# Tuning a nanobody against cytidine deaminase

The starting design was a 123-residue nanobody, modelled against a patch of cytidine deaminase where a helix runs beside a β-strand.

Target sequence: MTDTSALDPEDRKIVTLARSARARNGVPEGAAVRDETGRTYVAGTVDLDSLKLSALRTAVAMAVASGAKSLEAAAVVTEAETASDADRAAVRDLGGPQTPVLVAGPDGTVRETVTAG

Starting nanobody: QLQLVESGGGLVQAGGSLRLSCTASGFTDGMGWFRQGPGKEREFVASINRSGSSTYYADSVKGRFTISRDNAKNTLYLQMNSLKSEDTAVYYCAAVGFVSVDLNWLEEEIDYWGKGTRVTVSS

Modelled complex:
């Protein structure tokens, strides 16, 4: 299994950005996705009356709206044990089933890396 | 390699004005300014998104400093008015390679730094 302490710097960066987004905005989750050109899209949980999006789905939406064609990696910072099925589905839609999703706790420690499936 | 080159620093009397410039060698998303005063840690000053439509300022400079950018020239500006002695610092141009609505950046989020330009505000 991938050693979380030896993460590629670019993967460590998206975890760091996701953690900062969660903390700065005081929301349940933060997320970041990196597209095929290396550009990163960072978001926190959206919880409006009529619009509710997880952090990871929001980050994917930002990437799509910005013209991204695929994803190299995704990260979510959450208290949950793993990435939700809906989050993984959104990552899979853009990046394909082999896209790694790094799941980290609030302190930024990666608990696991799963594929979007 | 993105290169950021600052200019416009110098010596100015309290109450005076200076305009800093930073030219980027290529495409940037958000850009901003940090500063490091004598014996202090580097601190956030101001930031601006890619389009220039959103800006964010540290409380200590709000109302006195104005950040802007000219994407046709790949240049970021900081207009500093009503300067105080506590504004004395090396000012660093900063740029990020990520897209976020958050403009209140932490130092560890910055992808690219300039070499800095010194501003000295005398009494």
């Amino acid at each position: 299994m991938t050693d979380t302490s030896a993460l590629d710097p670019e993967d460590r960066k998206i975890v760091t950005l996701a953690r900062s987004a969660r903390a700065r905005n005081g929301v349940p989750e933060g997320a970041a996705v990196r597209d095929e050109t290396g550009r990163t899209y960072v978001a926190g949980t959206v919880d409006l009356d009529s619009l509710k999006l997880s952090a990871l789905r929001t980050a994917v939406a930002m990437a799509v709206a910005s013209g991204a064609k695929s994803l190299e990696a995704a990260a979510v910072v959450t208290e949950a044990e793993t990435a939700s099925d809906a989050d993984r589905a959104a990552v899979r839609d853009l990046g394909g089933p082999q896209t790694p999703v790094l799941v980290a706790g609030p302190d930024g420690t990666v608990r696991e890396t799963v594929t979007a499936g | 390699q993105l290169q950021l080159v600052e200019s416009g620093g110098g010596l100015v009397q309290a109450g005076g004005s200076l305009r800093l410039s930073c030219t980027a060698s290529g495409f940037t998303d958000g850009m901003g300014w940090f500063r490091q005063g004598p014996g202090k840690e580097r601190e956030f000053v101001a930031s601006i998104n890619r389009s220039g439509s959103s800006t964010y300022y540290a409380d200590s400079v709000k109302g006195r400093f104005t950040i802007s950018r000219d994407n046709a020239k790949n240049t970021l500006y900081l207009q500093m008015n009503s300067l105080k002695s506590e504004d004395t610092a090396v000012y660093y141009c900063a740029a990020v390679g990520f897209v976020s609505v958050d403009l209140n950046w932490l130092e560890e989020e910055i992808d690219y730094w300039g070499k800095g330009t010194r501003v000295t505000v005398s009494s």

Residues are numbered sequentially along each chain, rather than by an antibody scheme. The nanobody relied mostly on its third binding loop, CDR3. Its Val99 formed backbone hydrogen bonds with the target strand at Thr40 and Val42, while its Phe98 lay against both those residues and Leu17 of the helix. Around them, the binder's acidic side chains formed salt bridges: Asp29 with target Arg39, Asp102 and Glu109 with target Arg24, and Asp111 with target Lys13.

Each variant was built on the running best, initially this design, and compared with it. All structures and binding effects here came from computation, not from experiment.

## 1. N104Y

Binder Asn104, whose backbone hydrogen-bonded to target Arg24, was replaced with tyrosine. Predicted affinity fell, and the substitution was dropped. The variant could not be placed reliably on the target, so crowding by the large ring is only a possible explanation.

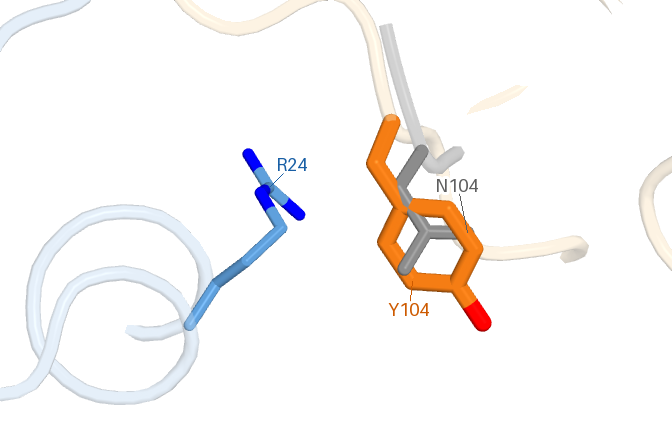
N104Y near target Arg24, with the old side chain in gray, the new one in orange and the target in blue. Only one of the repeated predictions is pictured each time, with dashes for its possible hydrogen bonds; the description keeps to bonds found in a majority of the models.

## 2. F27G and D29A

Two binder side chains were cut back together: Phe27, which grazed target Arg39, and Asp29, which formed a salt bridge with it. The pair was predicted to be deleterious and was not kept. No dependable binding geometry emerged. Losing the charge, losing the ring's support for the loop, or both could have been responsible.

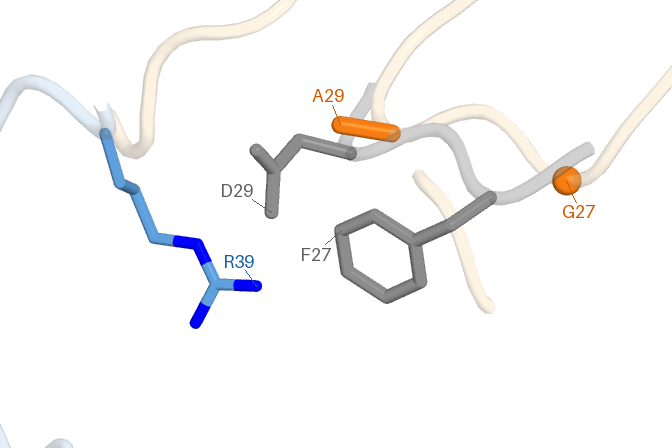
F27G and D29A, shown with target Arg39.

## 3. I110L

The binder's Ile110, in only marginal contact with target Lys13, became its isomer leucine. This variant came out behind the starting design in the prediction. Its placement was uncertain, and so faint an original contact does not explain the result.

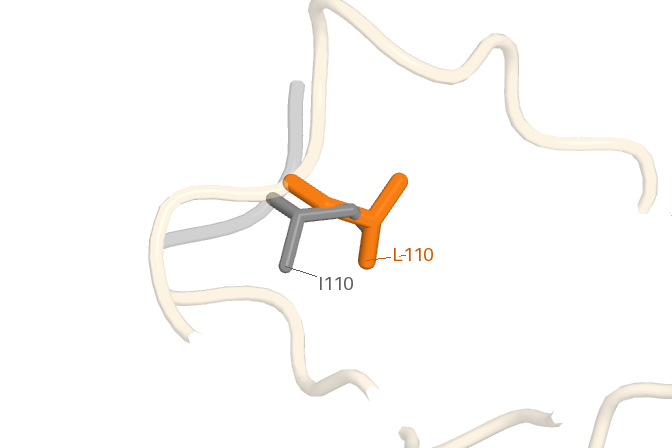
I110L, with no target residue close enough to draw.

## 4. D29G

Glycine replaced binder Asp29, removing the carboxylate that paired with target Arg39. Predicted affinity fell, so aspartate stayed. Although there was no trustworthy complex to inspect, both variants lacking this charge had lost ground, suggesting that the salt bridge mattered.

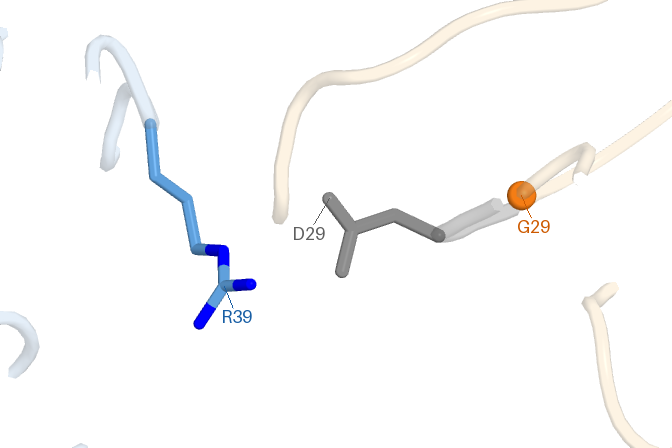
D29G beside target Arg39.

## 5. I110Q

Binder Ile110, at the fringe of target Lys13, was exchanged for polar glutamine. The substitution was predicted to be deleterious and was discarded, with no clear binding mode. Since leucine had also fared poorly, isoleucine's β-branched shape may have helped support the loop.

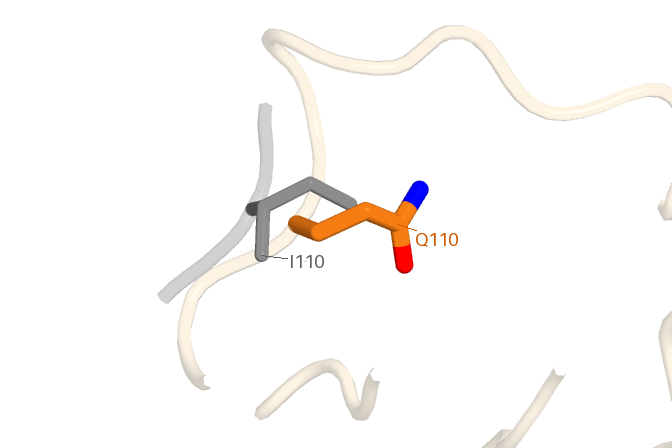
I110Q, with no target residue near enough to appear.

## 6. V99Y

Tyrosine took the place of binder Val99, which rested against target Arg39 and Tyr41 while its backbone paired with the strand. The running best stayed ahead in the prediction. The variant had no well-defined position on the target; perhaps the ring was too large to let the backbones meet.

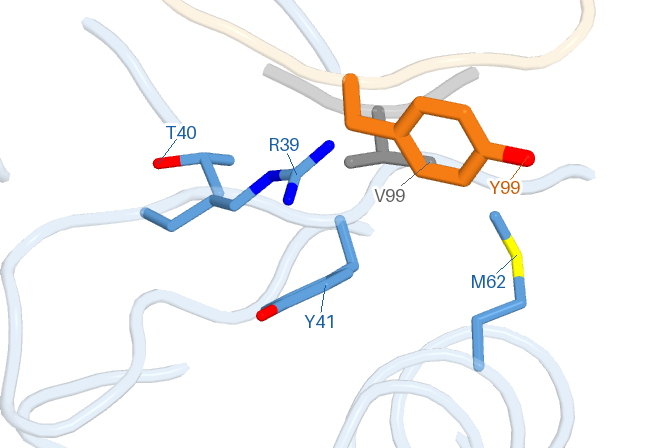
V99Y among target Arg39, Thr40, Tyr41 and Met62.

## 7. L106I and E109Y

Binder Leu106, which brushed target Ser20 and Arg24, became isoleucine, and binder Glu109 became tyrosine. The glutamate had lain against target Leu17, with a salt bridge to Arg24 and a backbone hydrogen bond to Lys13. Predicted affinity fell, and neither substitution was retained. The modelled complex was unreliable, and their effects could not be separated.

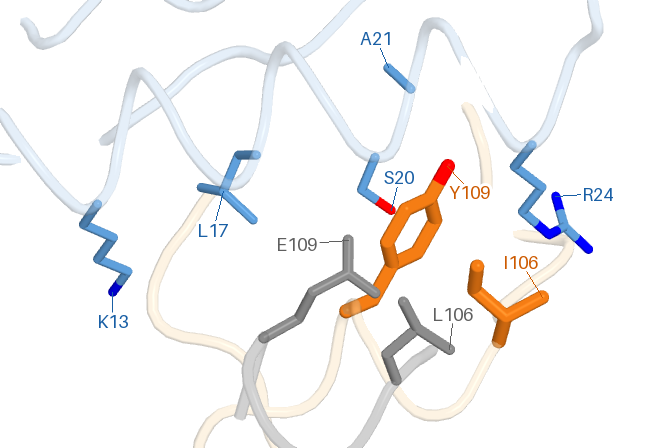
L106I and E109Y with target Lys13, Leu17, Ser20, Ala21 and Arg24.

## 8. E109W

Binder Glu109, in contact with target Lys13, Leu17 and Arg24, was changed on its own to tryptophan. The prediction put this variant behind, leaving the starting design in place. No convincing arrangement was found. As with tyrosine, a bulky, uncharged ring may have been a poor match for this positively charged stretch of helix.

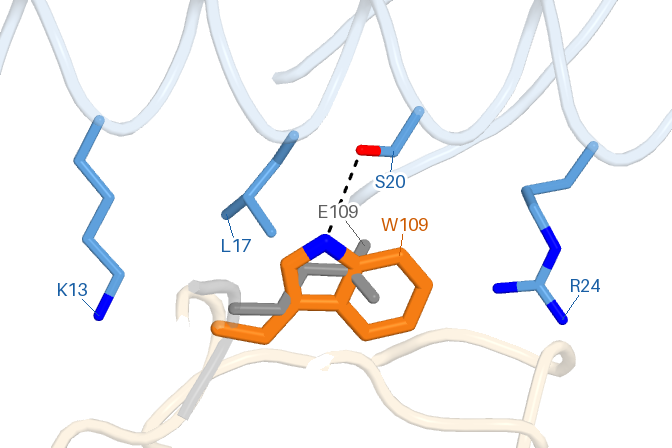
E109W facing target Lys13, Leu17, Ser20 and Arg24.

## 9. G97Q

Glutamine was introduced at binder Gly97, which had only skimmed target Arg39 and Thr40. Predicted affinity rose sharply, and the variant became the running best.

The backbone of Gln97 now hydrogen-bonded to target Lys13, while binder Glu109 lost its own bond to that lysine. Elsewhere, binder Asn104 settled against target Arg24, and binder Glu108 gained a hydrogen bond to target Ser20. Glycine is unusually flexible, so replacing it may have steadied the whole loop in a shape that suited the helix.

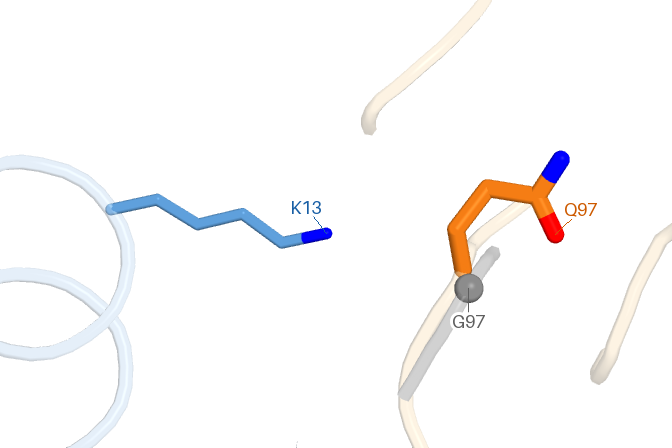
G97Q next to target Lys13.

## 10. N104F

Binder Asn104, now leaning on target Arg24 and hydrogen-bonding to it, became phenylalanine. This was predicted to be deleterious, and asparagine remained. Phe104 made only a backbone hydrogen bond to the arginine. Together with the tyrosine variant, this suggested that an aromatic ring fitted poorly here.

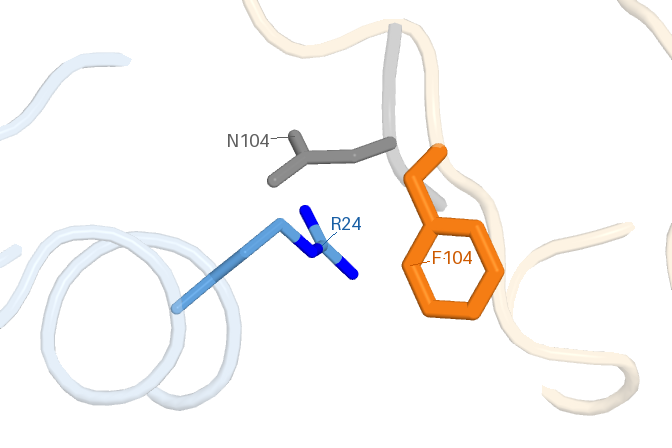
N104F alongside target Arg24.

## 11. V99I and V101M

Two binder valines were enlarged. Val99, which paired with the strand and touched target Arg39 and Tyr41, became isoleucine; Val101, which had no persistent target contact, became methionine. The variant came out ahead in the prediction, and both substitutions were carried forward.

Ile99 kept the same contacts and Met101 made no lasting ones, so the contacts do not explain the gain or say which substitution caused it. Unlike tyrosine, isoleucine does preserve valine's strand-favoring β-branch.

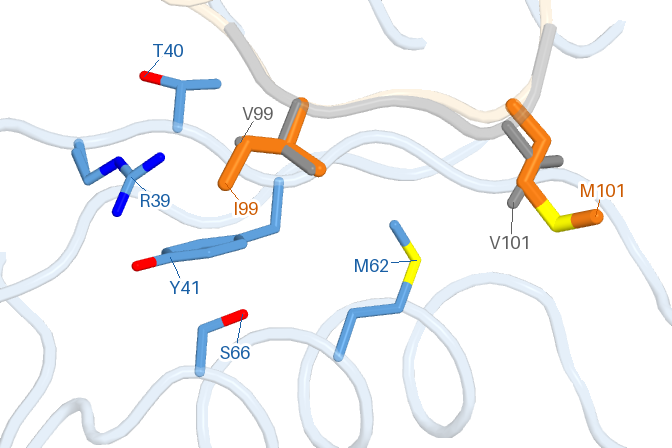
V99I and V101M with target Arg39, Thr40, Tyr41, Met62 and Ser66.

## 12. E108A

Binder Glu108, which lay against target Thr16 and hydrogen-bonded to Ser20, was shortened to alanine. Predicted affinity fell, and glutamate was kept. Ala108 had no stable contact with the target, probably because a methyl group could neither reach the helix nor accept a hydrogen bond.

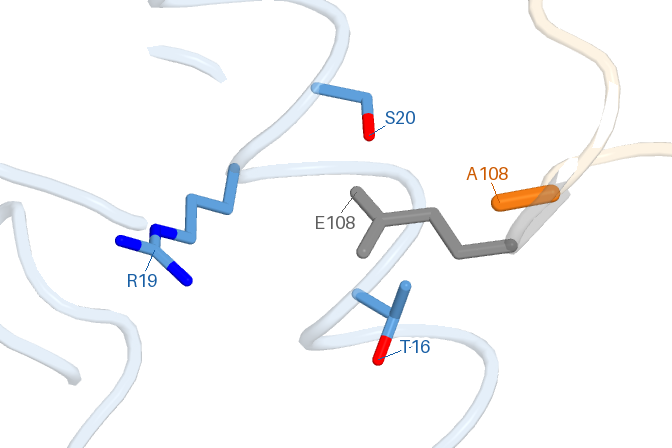
E108A opposite target Thr16, Arg19 and Ser20.

## 13. N104G

Glycine replaced binder Asn104, which engaged target Arg24 through packing and through backbone and side-chain hydrogen bonds. The substitution was predicted to be neutral, and the running best was unchanged. Gly104 made only glancing contact with the arginine. Asparagine's interactions apparently added little overall, pointing to bulk as the problem with the aromatic replacements.

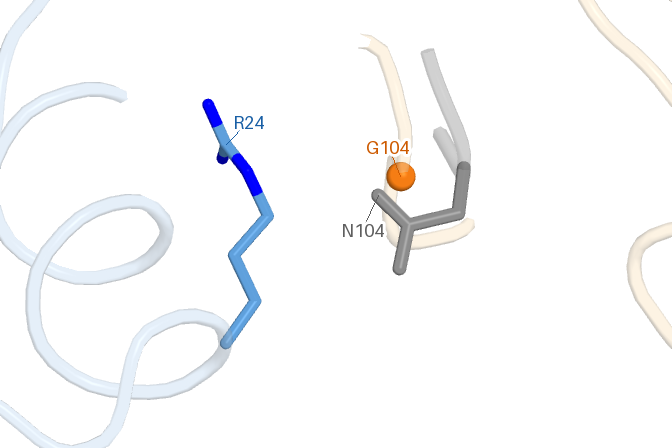
N104G, shown with target Arg24.

## 14. F98V

Binder Phe98, spanning target Leu17, Thr40 and Val42, was reduced to valine. The variant fell behind in the prediction and was set aside.

Val98 still reached Leu17 and Thr40 but not Val42. Binder Gln97 also traded its bond to target Lys13 for a backbone pairing with Thr40. The smaller side chain probably left the space between helix and strand underfilled.

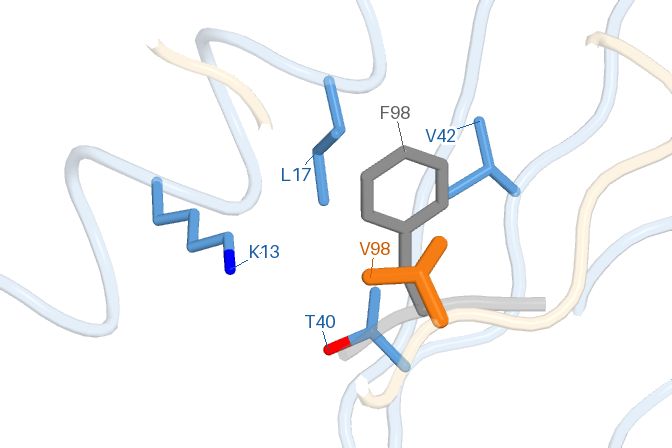
F98V amid target Lys13, Leu17, Thr40 and Val42.

## 15. F98Y and D102F

Binder Phe98, nestled against target Leu17, Thr40 and Val42, became tyrosine. Binder Asp102, which lay against target Arg24 in a salt bridge and hydrogen-bonded to Asn25, became phenylalanine. Predicted affinity was about the same, and neither substitution was adopted.

Phe102 covered target Ala21, Asn25, Ala43 and Gly44, and binder Met101, Asn104 and Leu106 gained contacts with target Val46, Asn25 and Arg24, respectively. However, binder Tyr98 lacked the contact with target Val42, Gln97 lost its bond to target Lys13, and Glu108 came off target Thr16. A gain at one position may have cancelled a loss at the other.

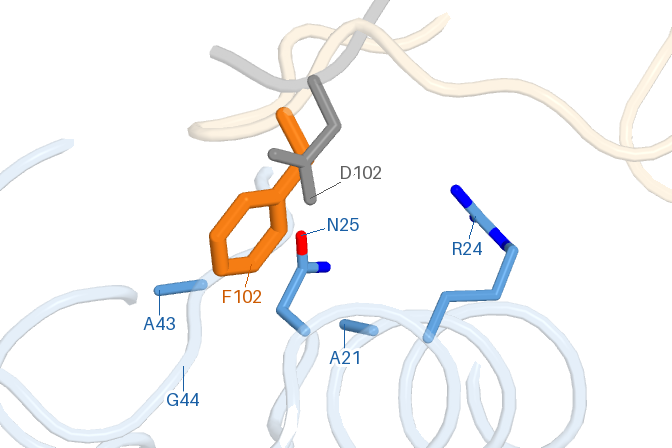
D102F with target Ala21, Arg24, Asn25, Ala43 and Gly44.

## 16. D102Y

Binder Asp102, the partner of target Arg24 and Asn25, was changed alone to tyrosine. This was predicted to be beneficial, making the variant the running best.

Tyr102 gave up the salt bridge but rested on target Ala21, Asn25 and Gly44, and hydrogen-bonded to the Gly44 backbone. Binder Met101, Asn104 and Leu106 gained the same contacts as in the previous variant, without the accompanying losses. The target's small alanine and glycine probably left room for a ring and exposed backbone for its hydroxyl.

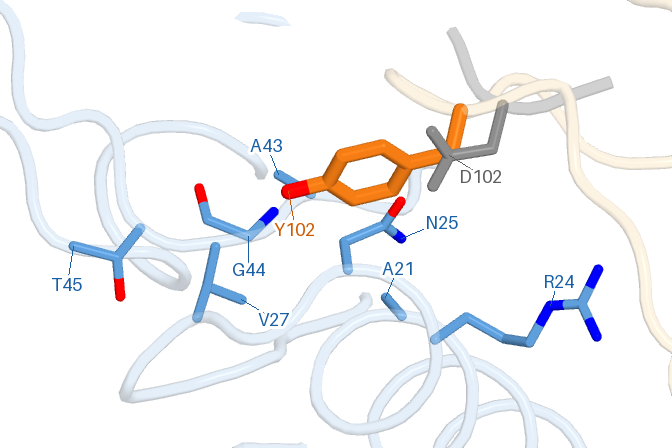
D102Y among target Ala21, Arg24, Asn25, Ala43 and Gly44.

## 17. Y102Q

Glutamine replaced binder Tyr102, which sat on target Ala21, Asn25 and Gly44. Predicted affinity fell steeply, so tyrosine stayed.

Gln102 touched only Asn25. Neighboring binder Met101 also lost its backbone pairing with target Val42 and its packing against Ala43 and Gly44. The ring therefore seemed both to fill its own site and to hold the adjacent loop against the strand.

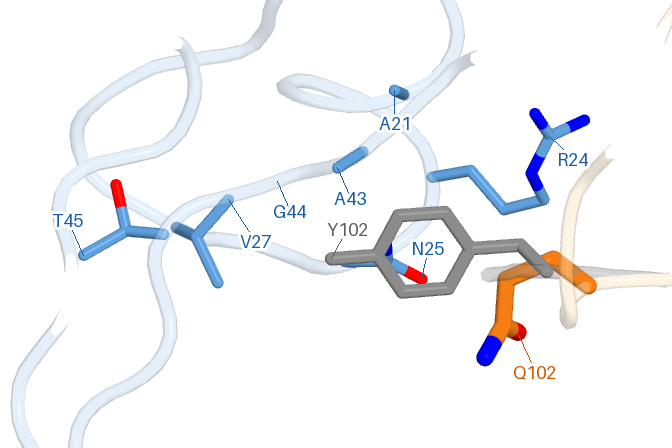
Y102Q near target Ala21, Arg24, Asn25, Ala43 and Gly44.

## What this target wants from a binder

The best design overall was variant 16, carrying G97Q, V99I, V101M and D102Y. It came out far ahead of the start in the prediction, and its interface was modelled with confidence.

Final nanobody: QLQLVESGGGLVQAGGSLRLSCTASGFTDGMGWFRQGPGKEREFVASINRSGSSTYYADSVKGRFTISRDNAKNTLYLQMNSLKSEDTAVYYCAAVQFISMYLNWLEEEIDYWGKGTRVTVSS

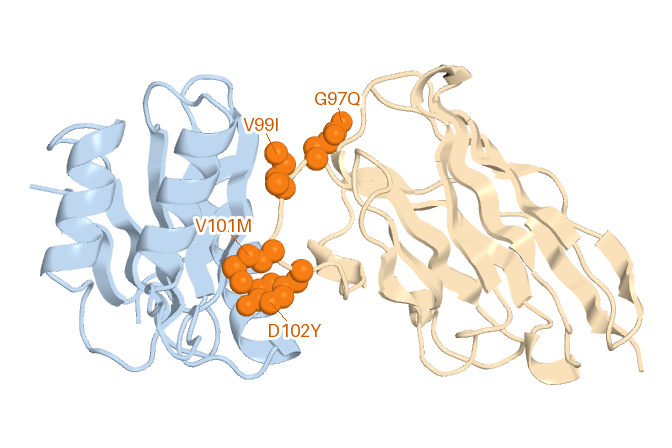
The final complex, with the target in pale blue, the binder in pale orange and side chains that differ from the start as orange spheres.

The predictions favored a loop that paired with the target strand, through the backbones of binder Ile99 and Met101, while filling the space beside the helix. That meant a β-branched hydrophobic residue at binder position 99, phenylalanine at 98 to span target Leu17, Thr40 and Val42, and tyrosine at 102 to cover target Ala21 and bond to Gly44. At binder position 97, glutamine was strongly preferred to glycine.

Around this core, the favored design met the target's positive charges with acids: binder Asp29 with Arg39, Glu108 with Arg19, and Asp111 with Lys13, although Asp111 was never varied. Binder Leu106 and Glu109 added packing along the helix.

The predictions argued against aromatic rings at binder positions 99, 104 and 109, against trimming Asp29, Phe98 or Glu108, and against leucine or glutamine at 110. The substitution they disfavored most was trading the ring of Tyr102 for a flexible, polar glutamine.